Reading a nanobody interface on a bacterial regulatory protein

A tryptophan in a helix is the most distinctive feature of this site: a large, flat, mostly greasy side chain with polar and charged neighbors. The target is a regulatory protein from bacteria, and the binder is a nanobody, a single antibody domain that makes contact mainly through three loops, CDR1, CDR2 and CDR3.

Target sequence: MSTEGGDKLRSLVVEDEWAARNYLVELLDGSNLAQVTGAVASADEARELLLGDGRHAFDVVFLDVRLSGGRNEGLDIARALSALPQTPMLVLATAFNAHALEAYDLGVADYLLKPFTEQRVEQCLHRLRARRPKLEPSGPLRIAARRQKSLVFFDRDEVWAFEAAERLTRVHTAQGVFDVDLSLSAIEASFGRALARVHRNWLVNVAHIKEFERDSETRVWVGEGLMADGRGIHVPVARERAQQLRDMLLASAAGVRRRT

Starting binder sequence: EVQLVESGGGLVQPGGSLRLSCAASGSIDDKTQMAWYRQAPGKGRELVAGIRRDFAPDYADSVKGRFTISRDNAKNTLYLQMNSLRPEDTAVYYCAFGRMRGYLSESLDYWGQGTLVTVSS

Modelled complex:
Amino acid sequence: MSTEGGDKLRSLVVEDEWAARNYLVELLDGSNLAQVTGAVASADEARELLLGDGRHAFDVVFLDVRLSGGRNEGLDIARALSALPQTPMLVLATAFNAHALEAYDLGVADYLLKPFTEQRVEQCLHRLRARRPKLEPSGPLRIAARRQKSLVFFDRDEVWAFEAAERLTRVHTAQGVFDVDLSLSAIEASFGRALARVHRNWLVNVAHIKEFERDSETRVWVGEGLMADGRGIHVPVARERAQQLRDMLLASAAGVRRRT
Amino acid sequence: EVQLVESGGGLVQPGGSLRLSCAASGSIDDKTQMAWYRQAPGKGRELVAGIRRDFAPDYADSVKGRFTISRDNAKNTLYLQMNSLRPEDTAVYYCAFGRMRGYLSESLDYWGQGTLVTVSS
Repeated sequence: MSTEGGDKLRSLVVEDEWAARNYLVELLDGSNLAQVTGAVASADEARELLLGDGRHAFDVVFLDVRLSGGRNEGLDIARALSALPQTPMLVLATAFNAHALEAYDLGVADYLLKPFTEQRVEQCLHRLRARRPKLEPSGPLRIAARRQKSLVFFDRDEVWAFEAAERLTRVHTAQGVFDVDLSLSAIEASFGRALARVHRNWLVNVAHIKEFERDSETRVWVGEGLMADGRGIHVPVARERAQQLRDMLLASAAGVRRRT
Repeated sequence: EVQLVESGGGLVQPGGSLRLSCAASGSIDDKTQMAWYRQAPGKGRELVAGIRRDFAPDYADSVKGRFTISRDNAKNTLYLQMNSLRPEDTAVYYCAFGRMRGYLSESLDYWGQGTLVTVSS
């Protein structure tokens, strides 16, 4: 079910020098602990990937302090990233140890001196893996919801979806629909990749998606079984999110091939 | 293991175009890095463009917007389309394939023999 435990660290490499960038990519990919899923040469490309929602595609970023001809643009990116929620682990790469105190204050996971060695990179990856939280809760263990004047409690795997309705959030479960005091954004921040934001008003538990339907509109069936046989709900999927959701679901499954 | 054969070099006037090809034999996987380098007389080799299957192509600043690297996986062939050529593009162009084995730019495993490009009026 979960694909995060034991999986390779999805890595972004940001380094303007071709040889250094591709050597680090080679060391990371060759380690069996990481998989490089992005490699960019410029500060502008790095900002585009890291300072928006694209940062959630990475578990760790290896960021050269000096980009674009020797300016400390990498460090500027690190500072900007530290102000955002739910960021990848940060490893700073540098030819000099001049920024060690600031790196500590930014909470970087490691600090690599260039030129890299295979041994040092493997050491770094083992440290990162030890710091990487498993799919254990980074937030609350259970969801508390209201039923009139009482509280009800659900384990994470009992939740089908969360729905925003005006000023209220609702949790959908096999036991019914209940009010929750948290916003969708707060819930999304607490539960990470276990929930998919399929619509501006809907977060869906990926483990409970049982059917994906695409005709004039895209919808998912979320529940305990298939629509014909089980209990569940249809959840709309925003047009701009439909292809990404389909690709994500197929990437974690066997039986139907993705086209590429 | 891998043999590389470059072609497409020659003499061209400023503003003209050339297309370089590099045919590779042997085993190539999705982690193989492929690049074009060039070396002008009396100078070191420098990267012109690089490509790895999973990433966007990379270009030297001096050639951005004028050169396009591409590959044909079915033919194991790497291409460099060179447009708007300038006299300073005159060099021997080398194709390189493989894994980056070290920190230096010339650490790729396999290198072609080179093809001369001369840009002059």

Residues are counted straight along each chain, not by an antibody numbering scheme. The tryptophan is the target's W18. In the starting design, the binder's L47, D58 and M100 pack against it, while R52 and R99 form salt bridges (pairings of opposite charges) with the target's D29 and E26. All structures and outcomes here are computed, with each design judged on its modelled interface; none is measured.

Each question below applies one or more swaps to the reference, meaning the best design so far. Try to answer before reading on.

Y103 sits in the binder's CDR3. How does the swap Y103P fare?

Prediction: Y103P is far inferior by the score, so the starting design remains the reference. Y103 packs against the target's A20, Y23, K114, P115 and F116. The model finds no reliable placement for P103, so its contacts cannot be read. A likely reason is the loss of the broad aromatic ring, which the smaller proline cannot replace.

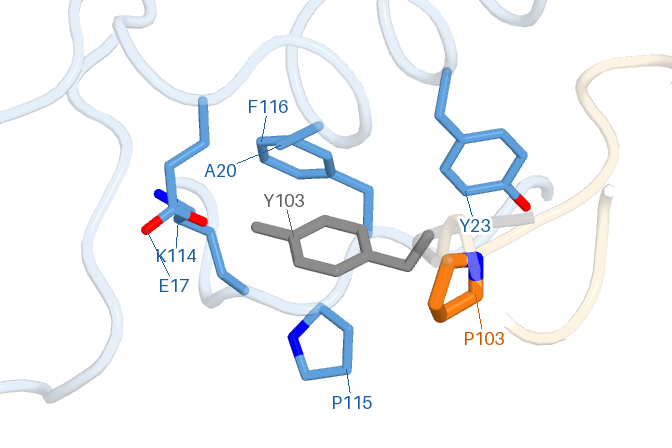
Close-up of Y103P, with the old side chain in gray, the new one in orange and the target's residues, including Y23, P115 and F116, in blue. These views use one predicted model apiece and draw its polar contacts as dashes; the discussion ignores those that don't recur across predictions.

Q33 lies in CDR1. What does Q33I do?

Prediction: Q33I is predicted to improve binding, and it becomes the reference. Q33 packs on the target's N22; I33 packs on both N22 and W18. The greasy isoleucine probably suits the tryptophan better than glutamine's polar end does.

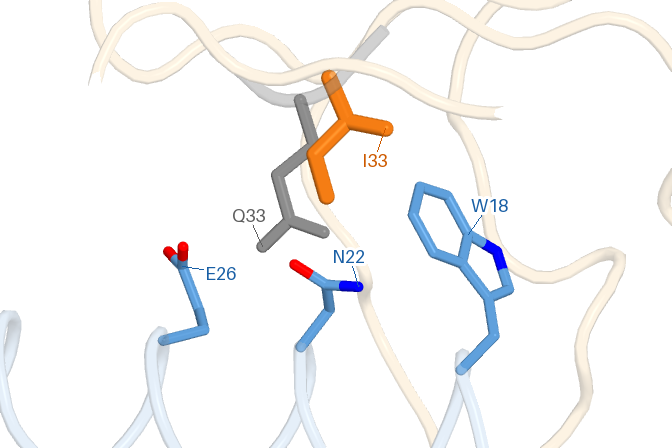
Close-up of Q33I beside the target's W18, N22 and E26.

Now take R52H and R53T in CDR2 together with G102E in CDR3. Does the combination help or hurt?

Prediction: The combination is expected to hurt badly, and the reference stays. R52 forms a salt bridge with the target's D29, R53 has no steady target contact, and G102 only grazes A19 and Y23. None of the new side chains is placed with confidence. Weakening the positive charge opposite D29 may matter, but the swaps come together, so none can be blamed alone.

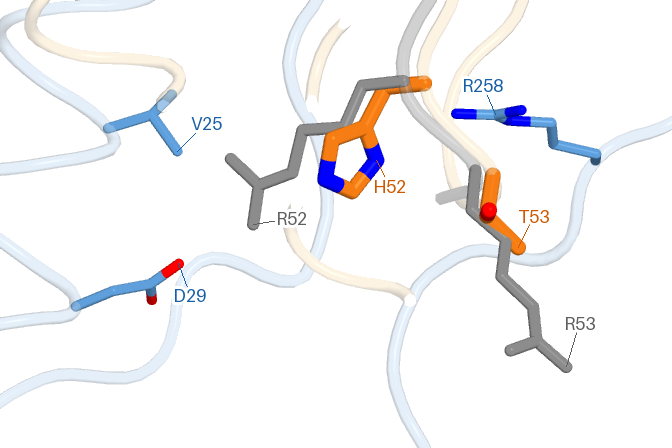
Close-up of R52H and R53T, with the variant laid onto the earlier design's pose, near the target's V25, D29 and R258.

What if I51V and R52K in CDR2 are joined by R101Y in CDR3?

Prediction: This design is computed to be unfavorable, a plain loss rather than a collapse, and the reference stays. K52 keeps a positive charge but pairs with the target's E26 instead of D29. V51 touches W18 as lightly as I51 does, while Y101 keeps R101's slight contact with Y23 and loses the one with E26. Lysine's different shape may explain the change of partner, though the loss cannot be assigned to one swap.

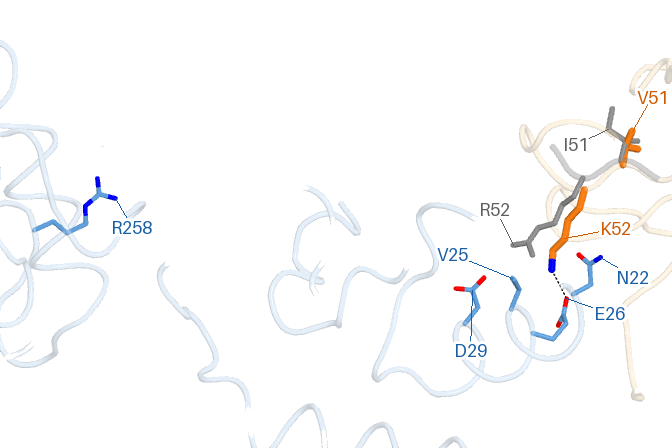
Close-up of R52K and I51V near the target's E26 and D29.

R52I and D54E both fall in CDR2. How does the pair do?

Prediction: By the score, the pair is far inferior, and the reference is unchanged. R52 holds its salt bridge with the target's D29, whereas D54 has no steady target contact. Neither I52 nor E54 receives a trustworthy position. Isoleucine has no charge to offer D29, which is a plausible cause, but D54E is not tested separately.

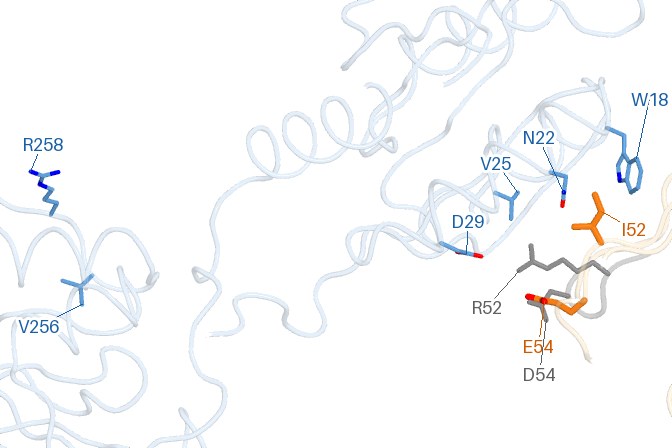
Close-up of R52I and D54E, with the target's D29, V25 and N22 among the residues drawn.

Next come A35L in CDR1 and R52G in CDR2. What is the effect?

Prediction: Together they are predicted to impair binding severely, so the reference stays. A35 lightly touches the target's W18, and R52 pairs with D29. The model cannot settle where L35 and G52 go. Glycine removes the charge that faces D29, and leucine adds bulk beside W18; either or both could contribute.

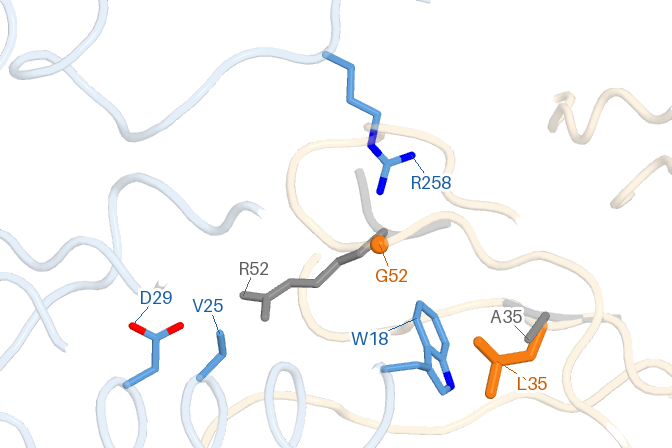
Close-up of R52G and A35L, with the variant laid onto the earlier design's pose, near the target's W18 and D29.

R101 is in CDR3. Does R101L matter?

Prediction: R101L is computed to be neutral, so the reference is kept. R101 makes only slight contact with the target's Y23 and E26, and L101 retains the touch on Y23. With no firm contact in this reference, the arginine probably has little to lose.

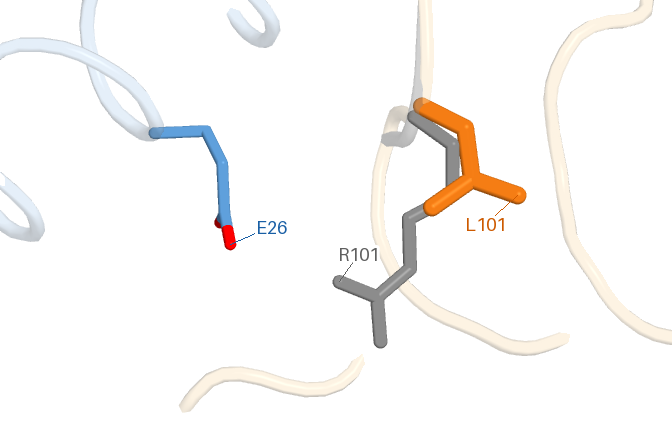
Close-up of R101L beside the target's E26.

G50W and R52Y change two CDR2 positions at once. Better or worse?

Prediction: Much worse: the pair is expected to hurt binding heavily, and the reference stands. G50 lies lightly against the target's W18, and R52 pairs with D29. No dependable position emerges for W50 or Y52. The large new ring at 50, the missing charge at 52, or both may be responsible.

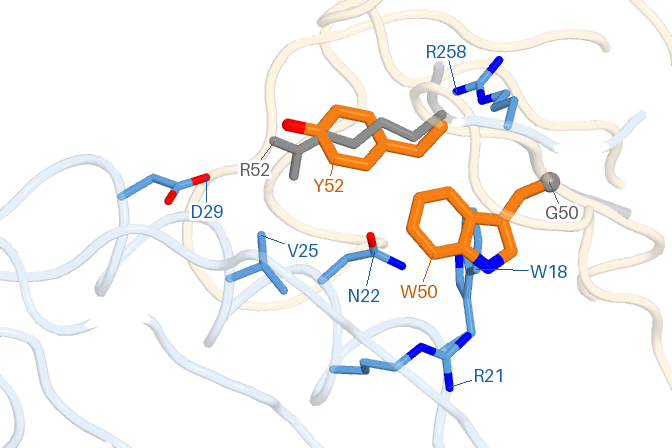
Close-up of R52Y and G50W, with the variant laid onto the earlier design's pose, near the target's W18, R21 and D29.

What follows from D54Y in CDR2 combined with R101F in CDR3?

Prediction: The combination is computed to be strongly unfavorable, leaving the reference in place. Neither D54 nor Y54 has a steady target contact, and F101 keeps R101's light touch on the target's Y23 but not the one on E26. The binder's whole pose also shifts. These local contacts do not explain so large a drop, and the two swaps are not separated.

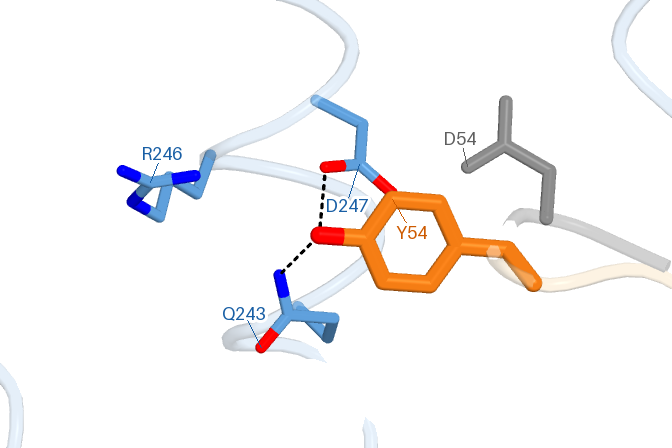
Close-up of D54Y, with the old binder laid onto the new pose, near the target's Q243, R246 and D247.

D58 belongs to CDR2. How does D58N compare?

Prediction: D58N is inferior by the score, and the reference stays. D58 packs on the target's W18 and forms a salt bridge with R21. N58 keeps the packing but has only a hydrogen bond to R21. Elsewhere, the side chain of Y103 gains a hydrogen bond to the backbone of F116. Losing the negative charge opposite R21 is the likely cost.

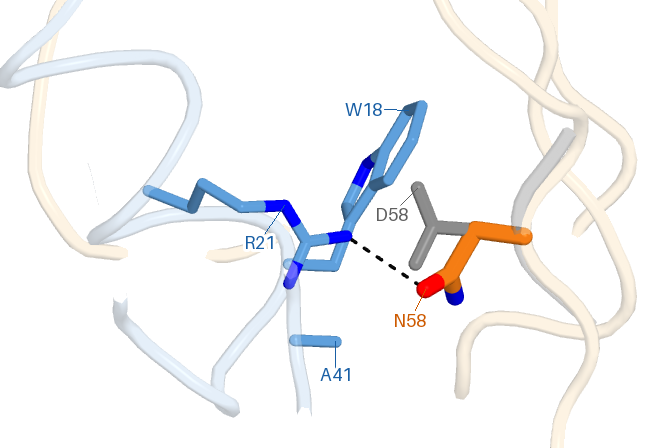
Close-up of D58N near the target's W18, R21 and A41.

Consider R52L and D58H in CDR2 with G102V in CDR3. Where does this design land?

Prediction: It is superior by the score and becomes the reference. L52 gives up the salt bridge with the target's D29 and only grazes N22 and V25. H58 still packs on W18 and hydrogen-bonds to R21, while V102 keeps a slight touch on Y23 but not on A19. Beyond the swapped positions, R53 now pairs with D29 and its side chain hydrogen-bonds to the backbone of V36. F55 gains packing on V36, and Y103 loses its packing on F116. R53 may compensate for the missing charge at 52, but no single swap earns the credit.

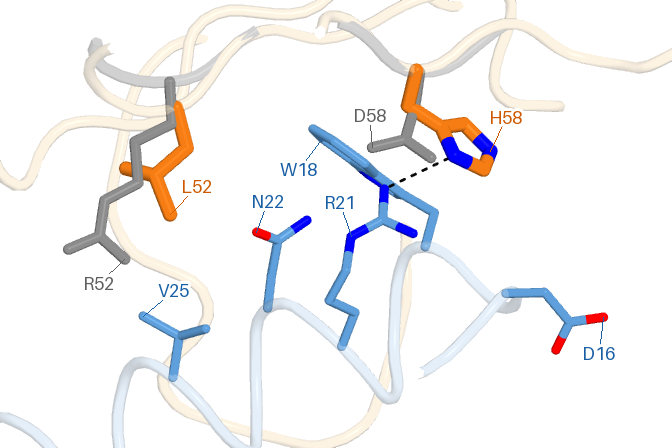
Close-up of D58H and R52L, with the old binder laid onto the new pose, near the target's W18, R21 and V25.

The reference now carries H58. What does H58N change?

Prediction: H58N is predicted neither to improve nor to impair binding noticeably, and the reference is retained. N58 keeps the packing on the target's W18 and the hydrogen bond to R21, and its side chain adds one to the backbone of D16. The backbone of A56 also gains hydrogen bonds to R21 and to the backbone of A39. Histidine and asparagine are both polar, which may make them interchangeable here; the contacts do not show why the extra bonds bring no benefit.

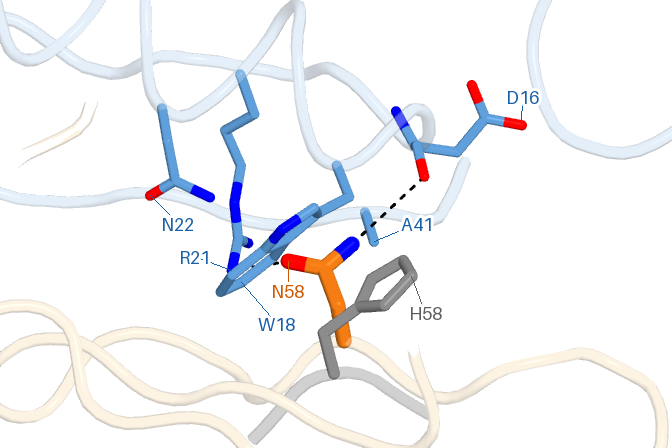
Close-up of H58N near the target's D16, W18, R21, N22 and A41.

Suppose A35V in CDR1 is combined with G50F and A56H in CDR2. What then?

Prediction: The result is expected to hurt binding greatly, and the reference stays. A35 and G50 rest lightly on the target's W18, and A56 grazes E45. The new side chains have no reliable modelled positions. All are larger than those they replace, so crowding is plausible, but the swaps cannot be judged one by one.

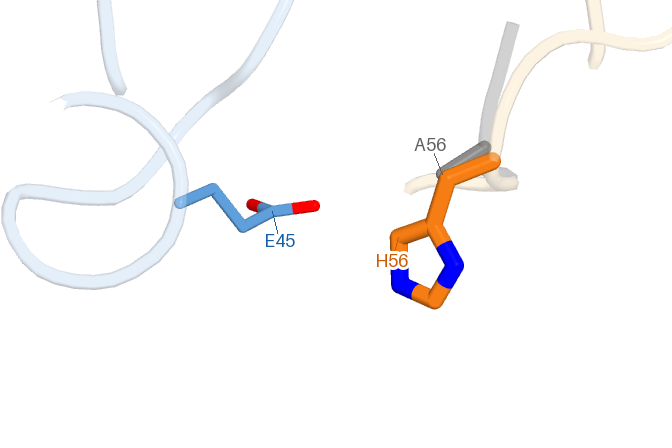
Close-up of A56H, with the variant laid onto the earlier design's pose, beside the target's E45.

I51V returns, this time with A56P, also in CDR2. How does the pair fare?

Prediction: The pair is computed to be favorable and becomes the reference. V51 touches the target's W18 as slightly as I51 does. P56, by contrast, packs on V40 and E45, where A56 only grazes E45. Proline's larger nonpolar surface plausibly suits V40, although the benefit is not isolated from I51V.

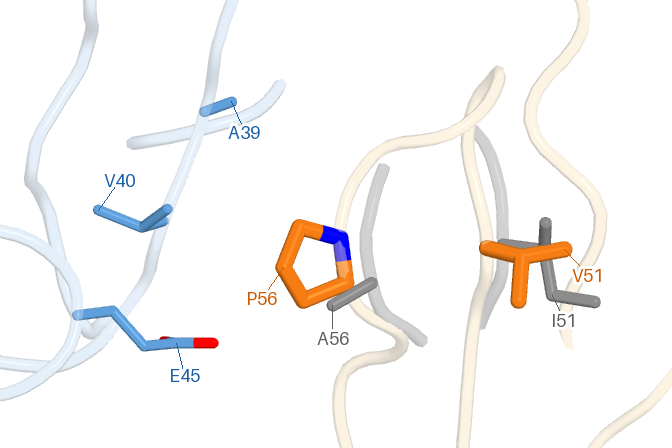
Close-up of A56P and I51V near the target's A39, V40 and E45.

In this reference, what happens when CDR3 takes R101G?

Prediction: R101G is predicted to impair binding severely, so the reference stays. Here R101 forms a salt bridge with the target's E26, whereas G101 merely grazes E26 and Y23. The backbone of M100 gains a hydrogen bond to E26, and Y103 packs on F116. In exchange, Y37 loses its hydrogen bond to W18, F55 its packing on T37, and P56 its packing on E45. The missing charge pair is a likely cause; R101L costs little in an earlier reference where that pair is absent.

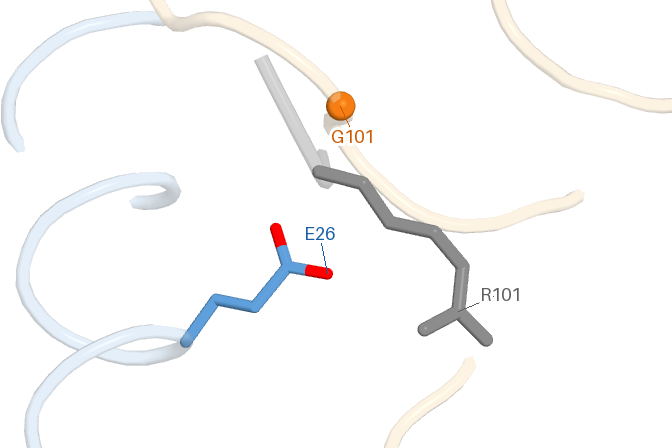
Close-up of R101G beside the target's E26.

The best design overall is therefore the reference carrying Q33I, I51V, R52L, A56P, D58H and G102V. It is computed to be far superior to the starting design.

Final binder sequence: EVQLVESGGGLVQPGGSLRLSCAASGSIDDKTIMAWYRQAPGKGRELVAGVLRDFPPHYADSVKGRFTISRDNAKNTLYLQMNSLRPEDTAVYYCAFGRMRVYLSESLDYWGQGTLVTVSS

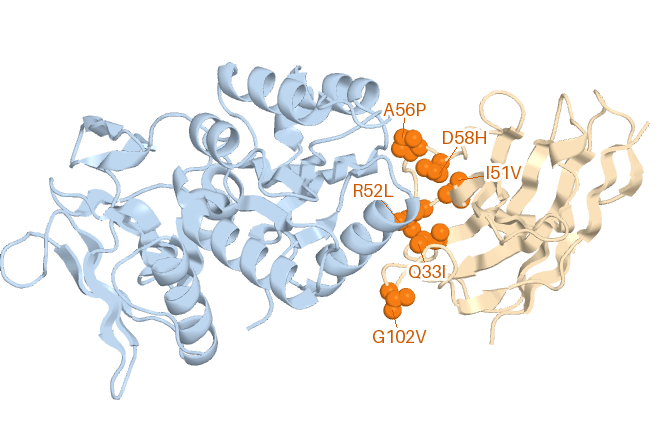
The whole final complex, with the target in pale blue, the binder in pale orange and the side chains that differ from the start as orange spheres.

What does this target want from a binder? Around W18, the predictions favor nonpolar side chains: I33, L47 and M100 all pack there, and Y37 adds a hydrogen bond. Positions 35 and 50 seem to call for small residues, since every design with a larger one fares far worse, though always alongside other swaps.

The acidic residues E26 and D29 want positive charge. In the final design, R99 and R101 pair with E26, and R53 pairs with D29. Position 52 can apparently give up its arginine when R53 takes over D29, but that rests on one combined design; the other swaps at 52 all accompany losses.

Near R21, a polar residue at 58 is favored. Aspartate beats asparagine while R52 is present, and histidine and asparagine are about equal once L52 is in place. At 103, the predictions favor keeping the aromatic tyrosine and avoiding proline. At 56, proline looks promising against V40 and E45, while histidine appears only in a failing combination. F55 packs along V36, T37, G38 and A39, and its role is inferred from contacts alone, as no design changes it.